The binder covers an exposed β-strand near the C-terminus of HypA, a bacterial hydrogenase maturation factor. This surface offers backbone hydrogen bonds to a partner strand, flanked by hydrophobic side chains, several lysines and a phenylalanine from a neighbouring helix.

Target sequence: MHELSIVSGIVESVLDFVEAREIKKVLGVRLAVGELTHLEIEQLQFCYTALVEQTAVQGSTLEVDVVPARVSCPHCLYEGLPKYWEDALSMAPVPTLQCPQCGKATEATQGHECAIKTIKYVT

Starting sequence of the 70-residue minibinder: QIKIPADVEPIPENILRPRATLELDGRRYEFIVDVEKEYPETNIVILAGGVIFDLRFDKEKREFTLRDVL

Structure prediction before any mutation:
Amino acid sequence: MHELSIVSGIVESVLDFVEAREIKKVLGVRLAVGELTHLEIEQLQFCYTALVEQTAVQGSTLEVDVVPARVSCPHCLYEGLPKYWEDALSMAPVPTLQCPQCGKATEATQGHECAIKTIKYVT
Amino acid sequence: QIKIPADVEPIPENILRPRATLELDGRRYEFIVDVEKEYPETNIVILAGGVIFDLRFDKEKREFTLRDVL
């Protein structure tokens, strides 16, 4: 799923919120984004700024809270953080669905979030 | 409407960080929001734990008003 598609849906939701109310100005939107979505935060923010131009929410900002991944392993009953891929060349750790204890596939219990957390506005 | 006193931390560059705790239906919620000093009132909708809180922060009074819970 592209950042552009996701942010387009977010902006539509915020515009619907504004239309339903007498809001003078939206100041900002805070989004919760799970690590397992693998979305690029700077790209989300870039798309948001572009998509709000010439709309009722122009000039508002997008802030992003990263929600850590958590997994449950049905094979060895591990619950906690997933295995991360780490690169000695300074790449950011990338969460997987691999169990850090037994190496088998896990079920995510947290980390797929992509939802509006707060909206700030003035009337 | 419920008035909730806030502890307000000043942040550089014209930001205030009010913080408040609300106990509702046996659950404790903590609200921490950055608001700009220029606005005497800022409205905030917070979605948490399947609940939607409609809050207003009053800068002078240093308090939140819980306007609605959905």

All structures and binding effects described here are computed, not measured. In the starting model, binder residues Asn43, Val45 and Leu47 pair through their backbones with target Tyr121, Ile119 and Lys117, respectively. Each step edits the parent sequence, meaning the best design so far, and is compared with it.

## Step 1: Asp34→Thr/Tyr39→Arg

Both edits fall in binder loops, where Asp34 makes a backbone hydrogen bond to target Lys120 and Tyr39 rests against target Leu27 and Val122. The variant is predicted to bind far worse, so the parent sequence stays. It cannot be placed reliably on the target, leaving its contacts unknown. A charged arginine may suit the hydrophobic patch poorly, but either edit could be responsible.

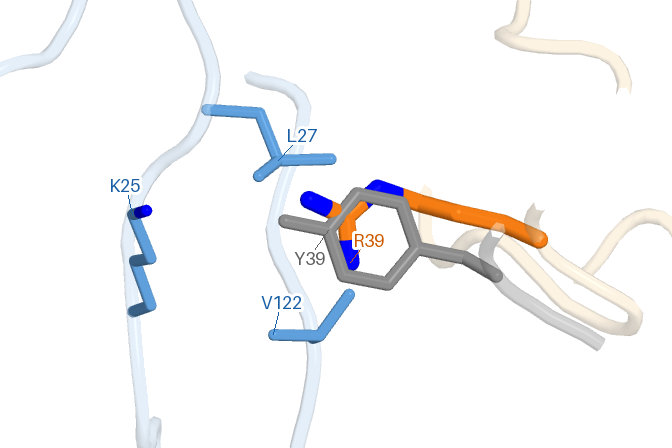
Tyr39→Arg beside target Lys25, Leu27 and Val122, with the old side chain gray, the new one orange and target residues blue. Only one of the repeated predictions is pictured each time, with dashes for its possible hydrogen bonds; the text follows the consensus of the predictions, so the two can differ.

## Step 2: Val45→His/Asp54→Met

On the binder's pairing strand, Val45 touches target Phe17, while Asp54, one strand over, grazes target Tyr121. This pair outperforms the start in silico and is carried forward. His45 keeps the backbone bond and lies against both Phe17 and Ile119 of the target, and Met54 also reaches Phe17. Binder Leu47 gains packing against target Lys117, while Ile44 and Ile46 loosen their contacts. Fuller coverage around Phe17 may explain the gain, though the edits are not separated here.

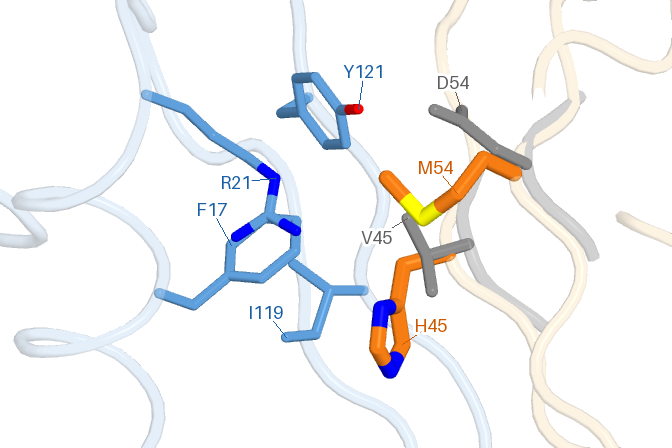
Val45→His/Asp54→Met with target Phe17, Arg21, Ile119 and Tyr121.

## Step 3: Pro12→Asn

Pro12 sits in the binder's second strand and has no lasting contact with the target. The edited design is predicted to bind better and becomes the parent sequence. Asn12 makes no lasting contact either, so the interface offers no explanation. Proline lacks a backbone amide hydrogen and often distorts strands, so replacing it may help the binder's own fold.

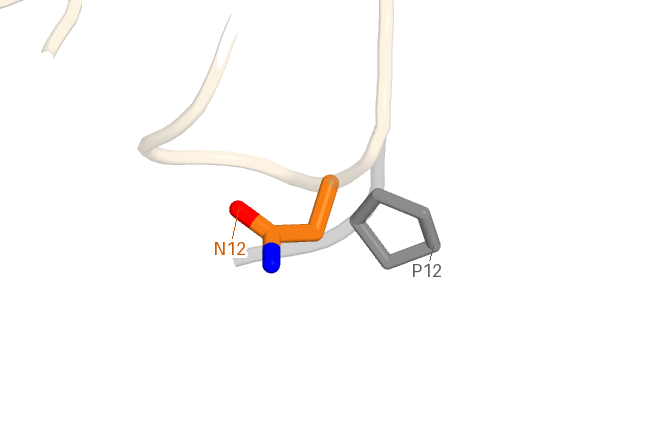
Pro12→Asn, with no target residue near enough to show.

## Step 4: Met54→Asp/Arg67→Leu

In the parent sequence, Met54 leans on target Phe17 and Arg21, and Arg67, in the seventh strand, hydrogen-bonds to target Tyr121. Together the edits are predicted to stabilize the complex, and both are kept. Asp54 only brushes Arg21, Leu67 has no steady partner on the target, and binder Asn43 loses a hydrogen bond to Tyr121 while keeping its strand pairing. These losses do not explain the gain, but they suggest that Met54 is dispensable.

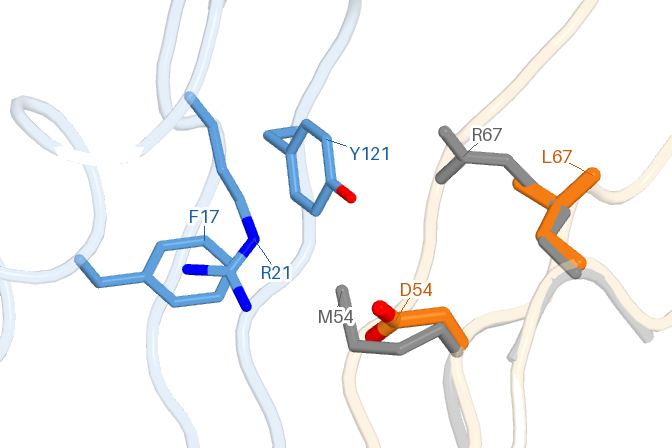
Met54→Asp/Arg67→Leu near target Phe17, Arg21 and Tyr121.

## Step 5: Thr42→Ser

Thr42, on the pairing strand, lightly touches target Leu27, Lys120 and Tyr121. Serine underperforms by a wide margin in silico and is dropped. It retains only a glancing contact with Tyr121, although binder Glu36 gains a salt bridge to Lys120. Threonine's β-branch favors an extended backbone, so losing it may loosen the strand.

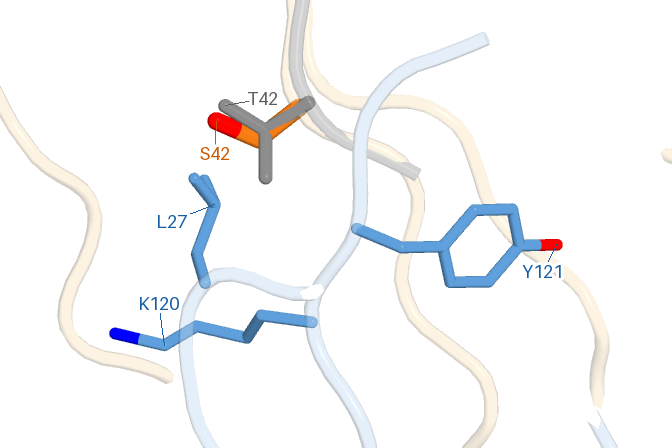
Thr42→Ser with target Leu27, Lys120 and Tyr121.

## Step 6: Asn43→Leu

Binder Asn43 pairs with the backbone of target Tyr121 and also packs against that residue. With leucine here, predicted binding is far worse, and the parent sequence stands. Leu43 preserves both interactions and adds contact with target Thr123, so the contacts do not account for the loss.

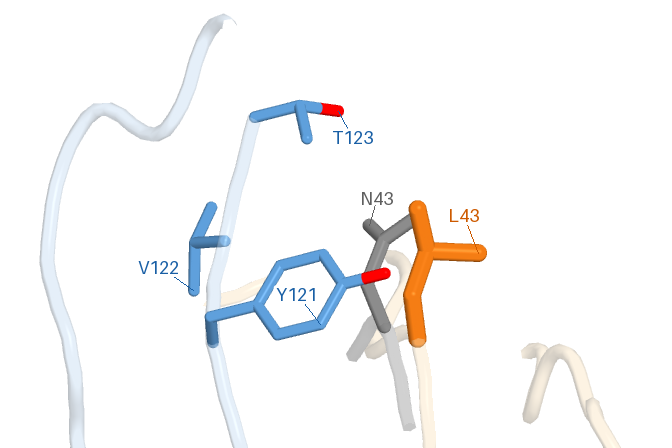
Asn43→Leu alongside target Tyr121, Val122 and Thr123.

## Step 7: Ile46→Leu/Leu47→Asp

Further along the pairing strand, Ile46 skims target Lys117 and Thr118, and Leu47 pairs with the Lys117 backbone. Predicted binding is about the same, so neither edit is adopted. Leu46 now rests on Thr118, while Asp47 keeps the pairing and adds packing and another hydrogen bond with Lys117. Position 47 may contribute mainly through its backbone.

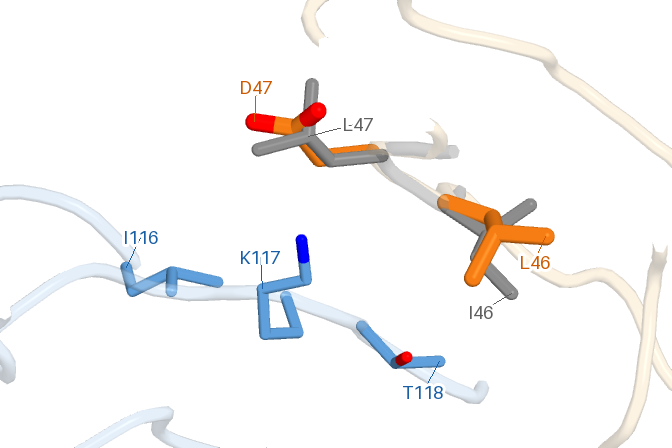
Ile46→Leu/Leu47→Asp opposite target Ile116, Lys117 and Thr118.

## Step 8: Tyr39→Phe/Ile44→Leu

Binder Tyr39 covers target Leu27 and Val122, and Ile44 makes only faint contact along the target strand. The variant matches the parent sequence in silico without replacing it. Phe39 covers the same patch, suggesting that the tyrosine hydroxyl is unnecessary. Target Lys120 gains packing from binder Leu44 and Thr42 and a salt bridge from Glu36, but loses binder Val33, changes that may offset one another.

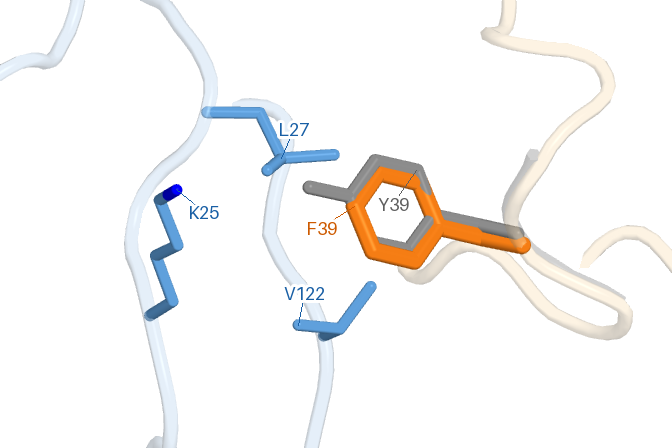
Tyr39→Phe near target Lys25, Leu27 and Val122.

## Step 9: Asp34→Leu

The binder's loop residue Asp34 engages target Lys120 through a backbone hydrogen bond. Leucine is predicted to destabilize the complex greatly and is discarded. The bond survives, but neighbouring binder Val33 loses its packing on Lys120. A polar side chain may be needed to support this loop beside the charged lysine.

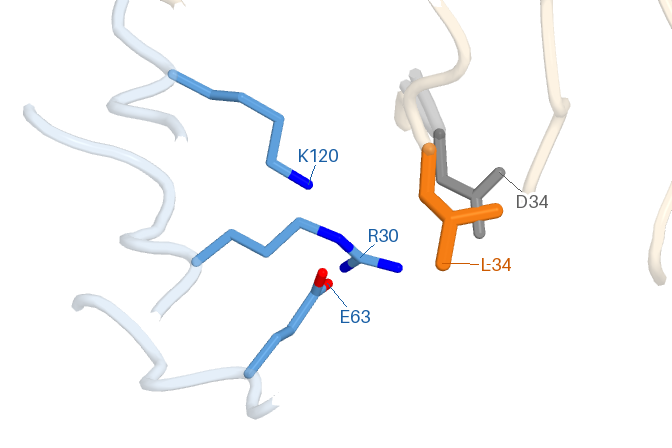
Asp34→Leu with target Arg30, Glu63 and Lys120.

## Step 10: Asp34→Gln/His45→Trp

Asp34 bonds to target Lys120, and His45 sits against target Phe17 and Ile119. Editing both leaves predicted binding essentially unchanged, and the parent sequence is retained. Both backbone bonds persist, Trp45 spreads further onto target Ile116, Lys117 and Thr118, and binder Asp54 gains a hydrogen bond to target Tyr121. Binder Val33 again loses its packing, so that loss alone is unlikely to explain step 9. Glutamine may be an adequate polar substitute, or tryptophan may mask its cost.

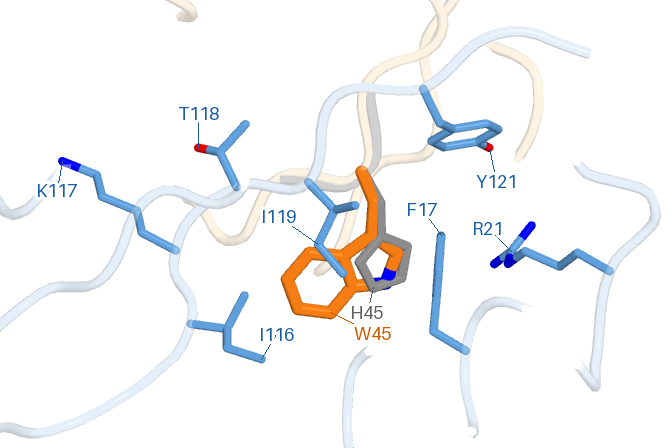
His45→Trp among target Phe17, Arg21, Ile116 to Ile119 and Tyr121.

## Step 11: Asn43→Gln/Leu47→Val

These binder residues pair with target Tyr121 and Lys117, respectively. The double edit underperforms in silico and is set aside. Both pairings hold, Gln43 adds packing and a hydrogen bond with target Thr123, and binder Ile44 settles against target Lys120. As in step 6, reaching toward the target's terminus brings no predicted benefit, and the contacts leave the decline unexplained.

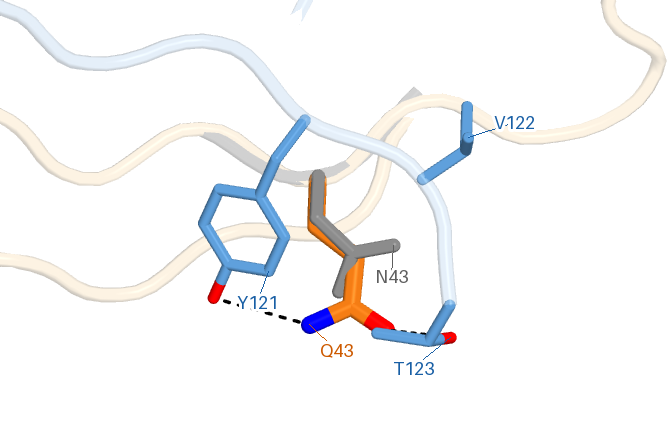
Asn43→Gln beside target Tyr121, Val122 and Thr123.

## Step 12: Leu47→Glu/Asp54→Glu

Leu47 pairs with target Lys117, while Asp54 just reaches target Arg21. The computed result is level with the parent sequence, which stays. Glu47 maintains the pairing, and the longer Glu54 forms a salt bridge with Arg21 and a hydrogen bond with target Tyr121. Such polar contacts may do little more than repay the cost of displacing water.

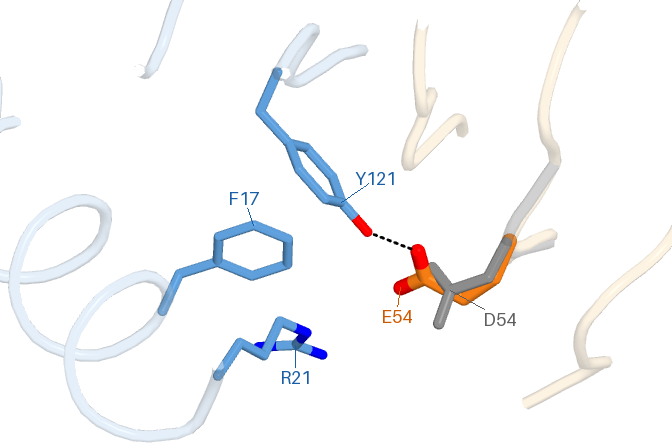
Asp54→Glu with target Phe17, Arg21 and Tyr121.

## Step 13: Tyr39→Trp/Leu47→Val

Tyr39 lies on target Leu27 and Val122, and Leu47 holds the backbone of target Lys117. The variant is predicted to bind about equally well and is not taken forward. Trp39 extends its contact to target Lys25, and Val47 pairs as before. A single ring seems sufficient at position 39, and the tolerance of Val47 points to Gln43 as the likelier liability in step 11.

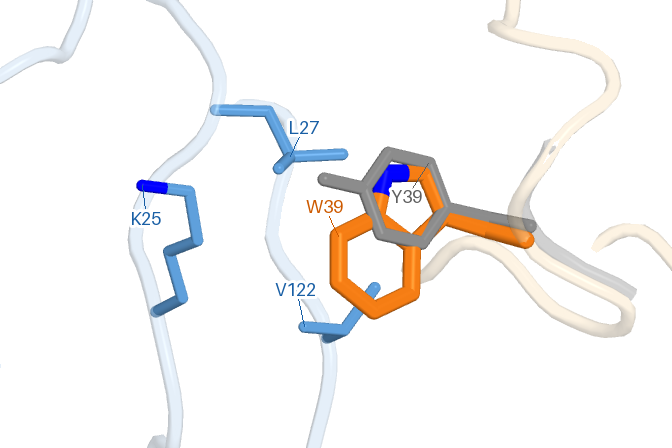
Tyr39→Trp against target Lys25, Leu27 and Val122.

## Step 14: Tyr39→His/Glu41→Leu

Tyr39 contacts target Leu27 and Val122, while Glu41, early in the pairing strand, grazes Val122. No appreciable difference emerges in silico, so the parent sequence remains. His39 and Leu41 reproduce the old contacts, suggesting that even a smaller, more polar ring can cover this patch.

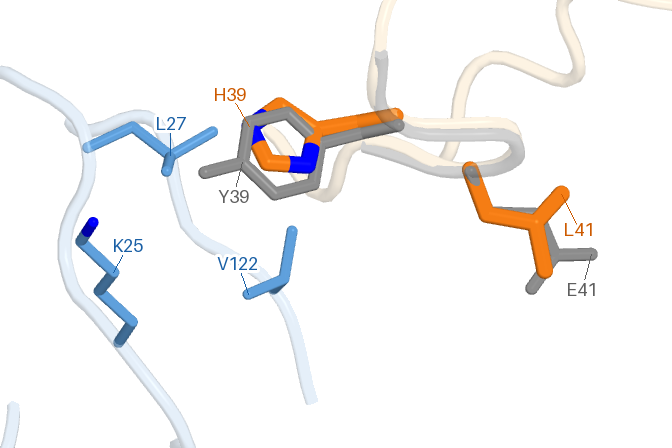
Tyr39→His/Glu41→Leu near target Lys25, Leu27 and Val122.

## Step 15: Glu41→Asp/Asp54→Ser

Both binder residues are peripheral, with Glu41 brushing target Val122 and Asp54 brushing target Arg21. The pair is predicted to destabilize the complex severely and is rejected. Asp41 still grazes Val122 and Ser54 lightly touches target Tyr121, which hardly explains so large an effect. Aspartate's low strand propensity at position 41, or the loss of charge near Arg21, could contribute.

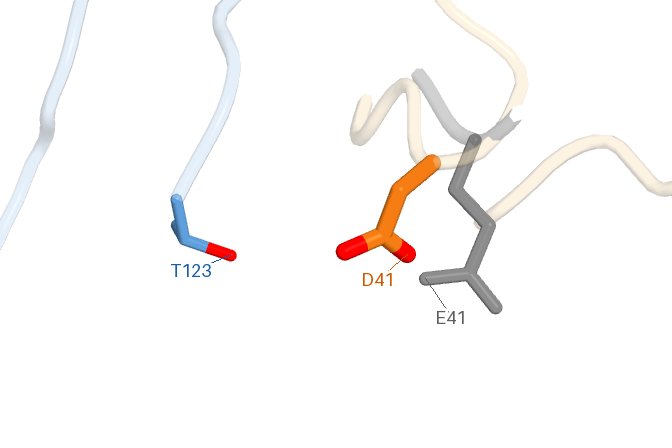
Glu41→Asp with target Thr123.

## Step 16: Glu23→Asp

Glu23 belongs to the binder's third strand and has no persistent target contact. Shortening it is neutral in silico, and the edit is not kept. Asp23 likewise stays clear of the target, which probably explains the indifference.

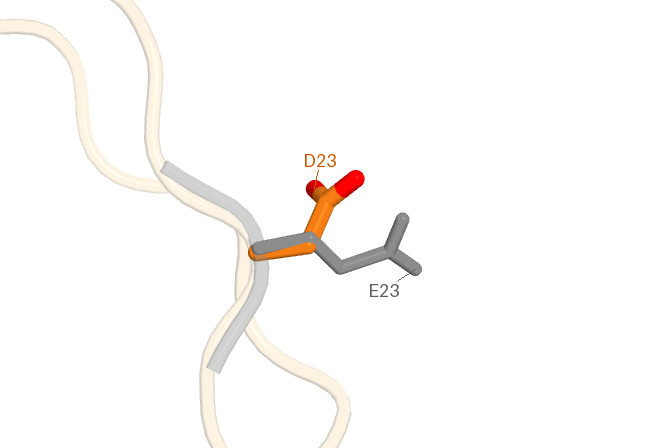
Glu23→Asp, with no target residue close enough to draw.

## Step 17: Asn43→Trp/His45→Thr

On the pairing strand, Asn43 meets target Tyr121, and His45 packs against target Phe17 and Ile119. This design is predicted to bind worse, leaving the parent sequence in place. The backbone bonds remain, Trp43 extends over target Val122 and Thr123, and binder Ile44 gains packing on target Lys120. Thr45 keeps Phe17 but loses the packing on Ile119. Either that loss or the bulk at position 43 may be the cause.

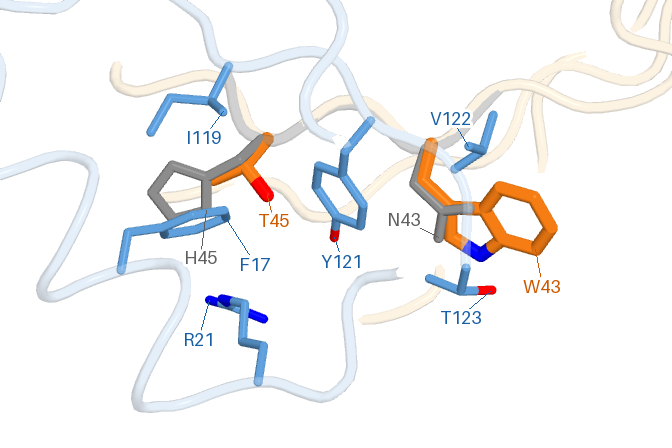
Asn43→Trp/His45→Thr with target Phe17, Arg21, Ile119 and Tyr121 to Thr123.

## Step 18: Asn43→Met

Binder Asn43 again starts out paired with and packed against target Tyr121. Methionine performs on a par with it in silico and is not adopted. Met43 makes the same contacts without packing on target Thr123, perhaps because its flexible, unbranched chain adapts to the existing geometry.

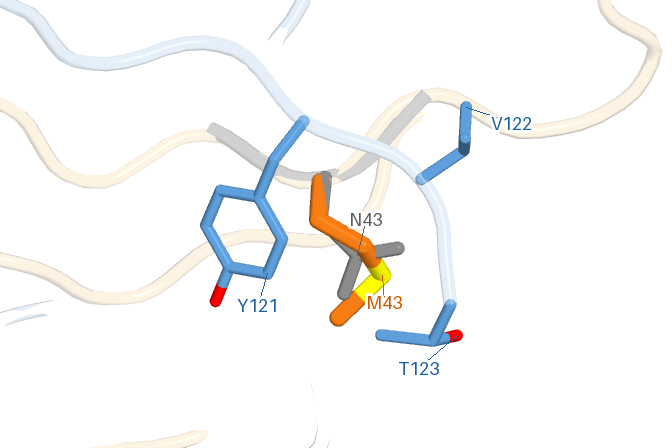
Asn43→Met beside target Tyr121, Val122 and Thr123.

## Step 19: Glu41→Arg/Asn43→Leu

Glu41 lies at the edge of target Val122, and Asn43 pairs with target Tyr121. Predicted binding is about unchanged, and the parent sequence is kept. Arg41 only grazes Val122, while Leu43 touches target Tyr121 and Thr123 as in step 6. Since Leu43 alone is predicted to bind far worse, Arg41 appears to compensate, in a way the contacts do not reveal. Touching Thr123 is therefore not always costly.

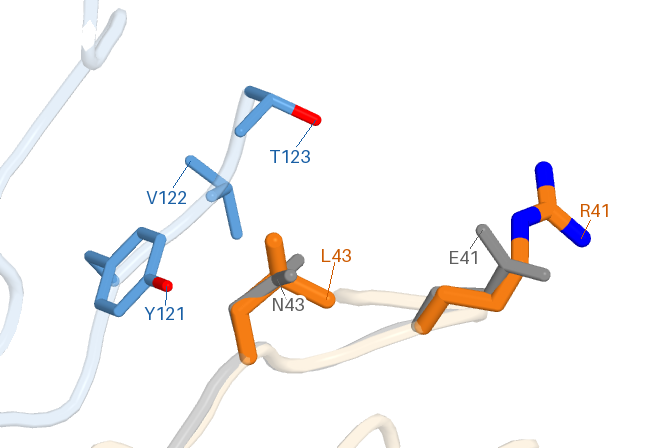
Glu41→Arg/Asn43→Leu with target Tyr121, Val122 and Thr123.

## The resulting design

The best design overall comes from step 4 and carries Pro12→Asn/Val45→His/Arg67→Leu, with position 54 back at aspartate. It is predicted to bind far better than the start, with a confidently modelled interface.

Final sequence: QIKIPADVEPINENILRPRATLELDGRRYEFIVDVEKEYPETNIHILAGGVIFDLRFDKEKREFTLLDVL

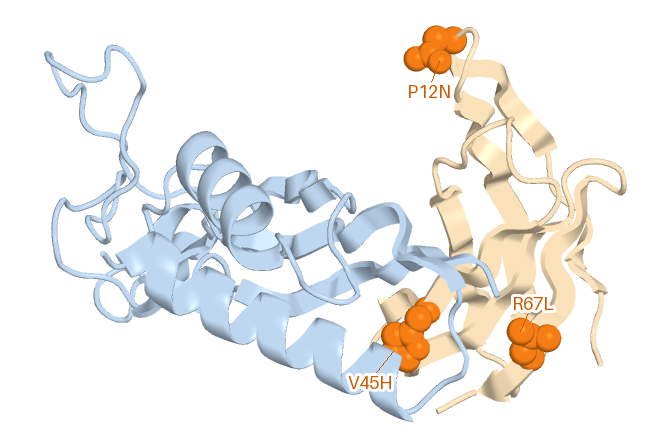
The whole final complex, with the target pale blue, the binder pale orange and side chains that differ from the start as orange spheres.

The predictions favor a binder that extends HypA's sheet, with positions 43, 45 and 47 pairing to target Tyr121, Ile119 and Lys117. At binder position 45 they favor a ring, histidine or possibly tryptophan, that covers both Phe17 and Ile119 of the target. Position 39 accepts every aromatic ring tried against target Leu27 and Val122, and position 47 tolerates aliphatic or acidic side chains. Position 43 is more selective: asparagine and methionine serve, leucine depends on its neighbour at 41, and the variants containing glutamine or tryptophan underperform.

Around this core, the predictions favor a polar residue at binder position 34, beside Val33 and near target Lys120, along with threonine at 42 and asparagine over proline at 12. They argue against leucine at 34, serine at 42, and the combinations of Thr34 with Arg39 and Asp41 with Ser54. Extra peripheral contacts bring no reliable predicted gain, so the priority for this target is a well-supported pairing strand with its two hydrophobic patches covered.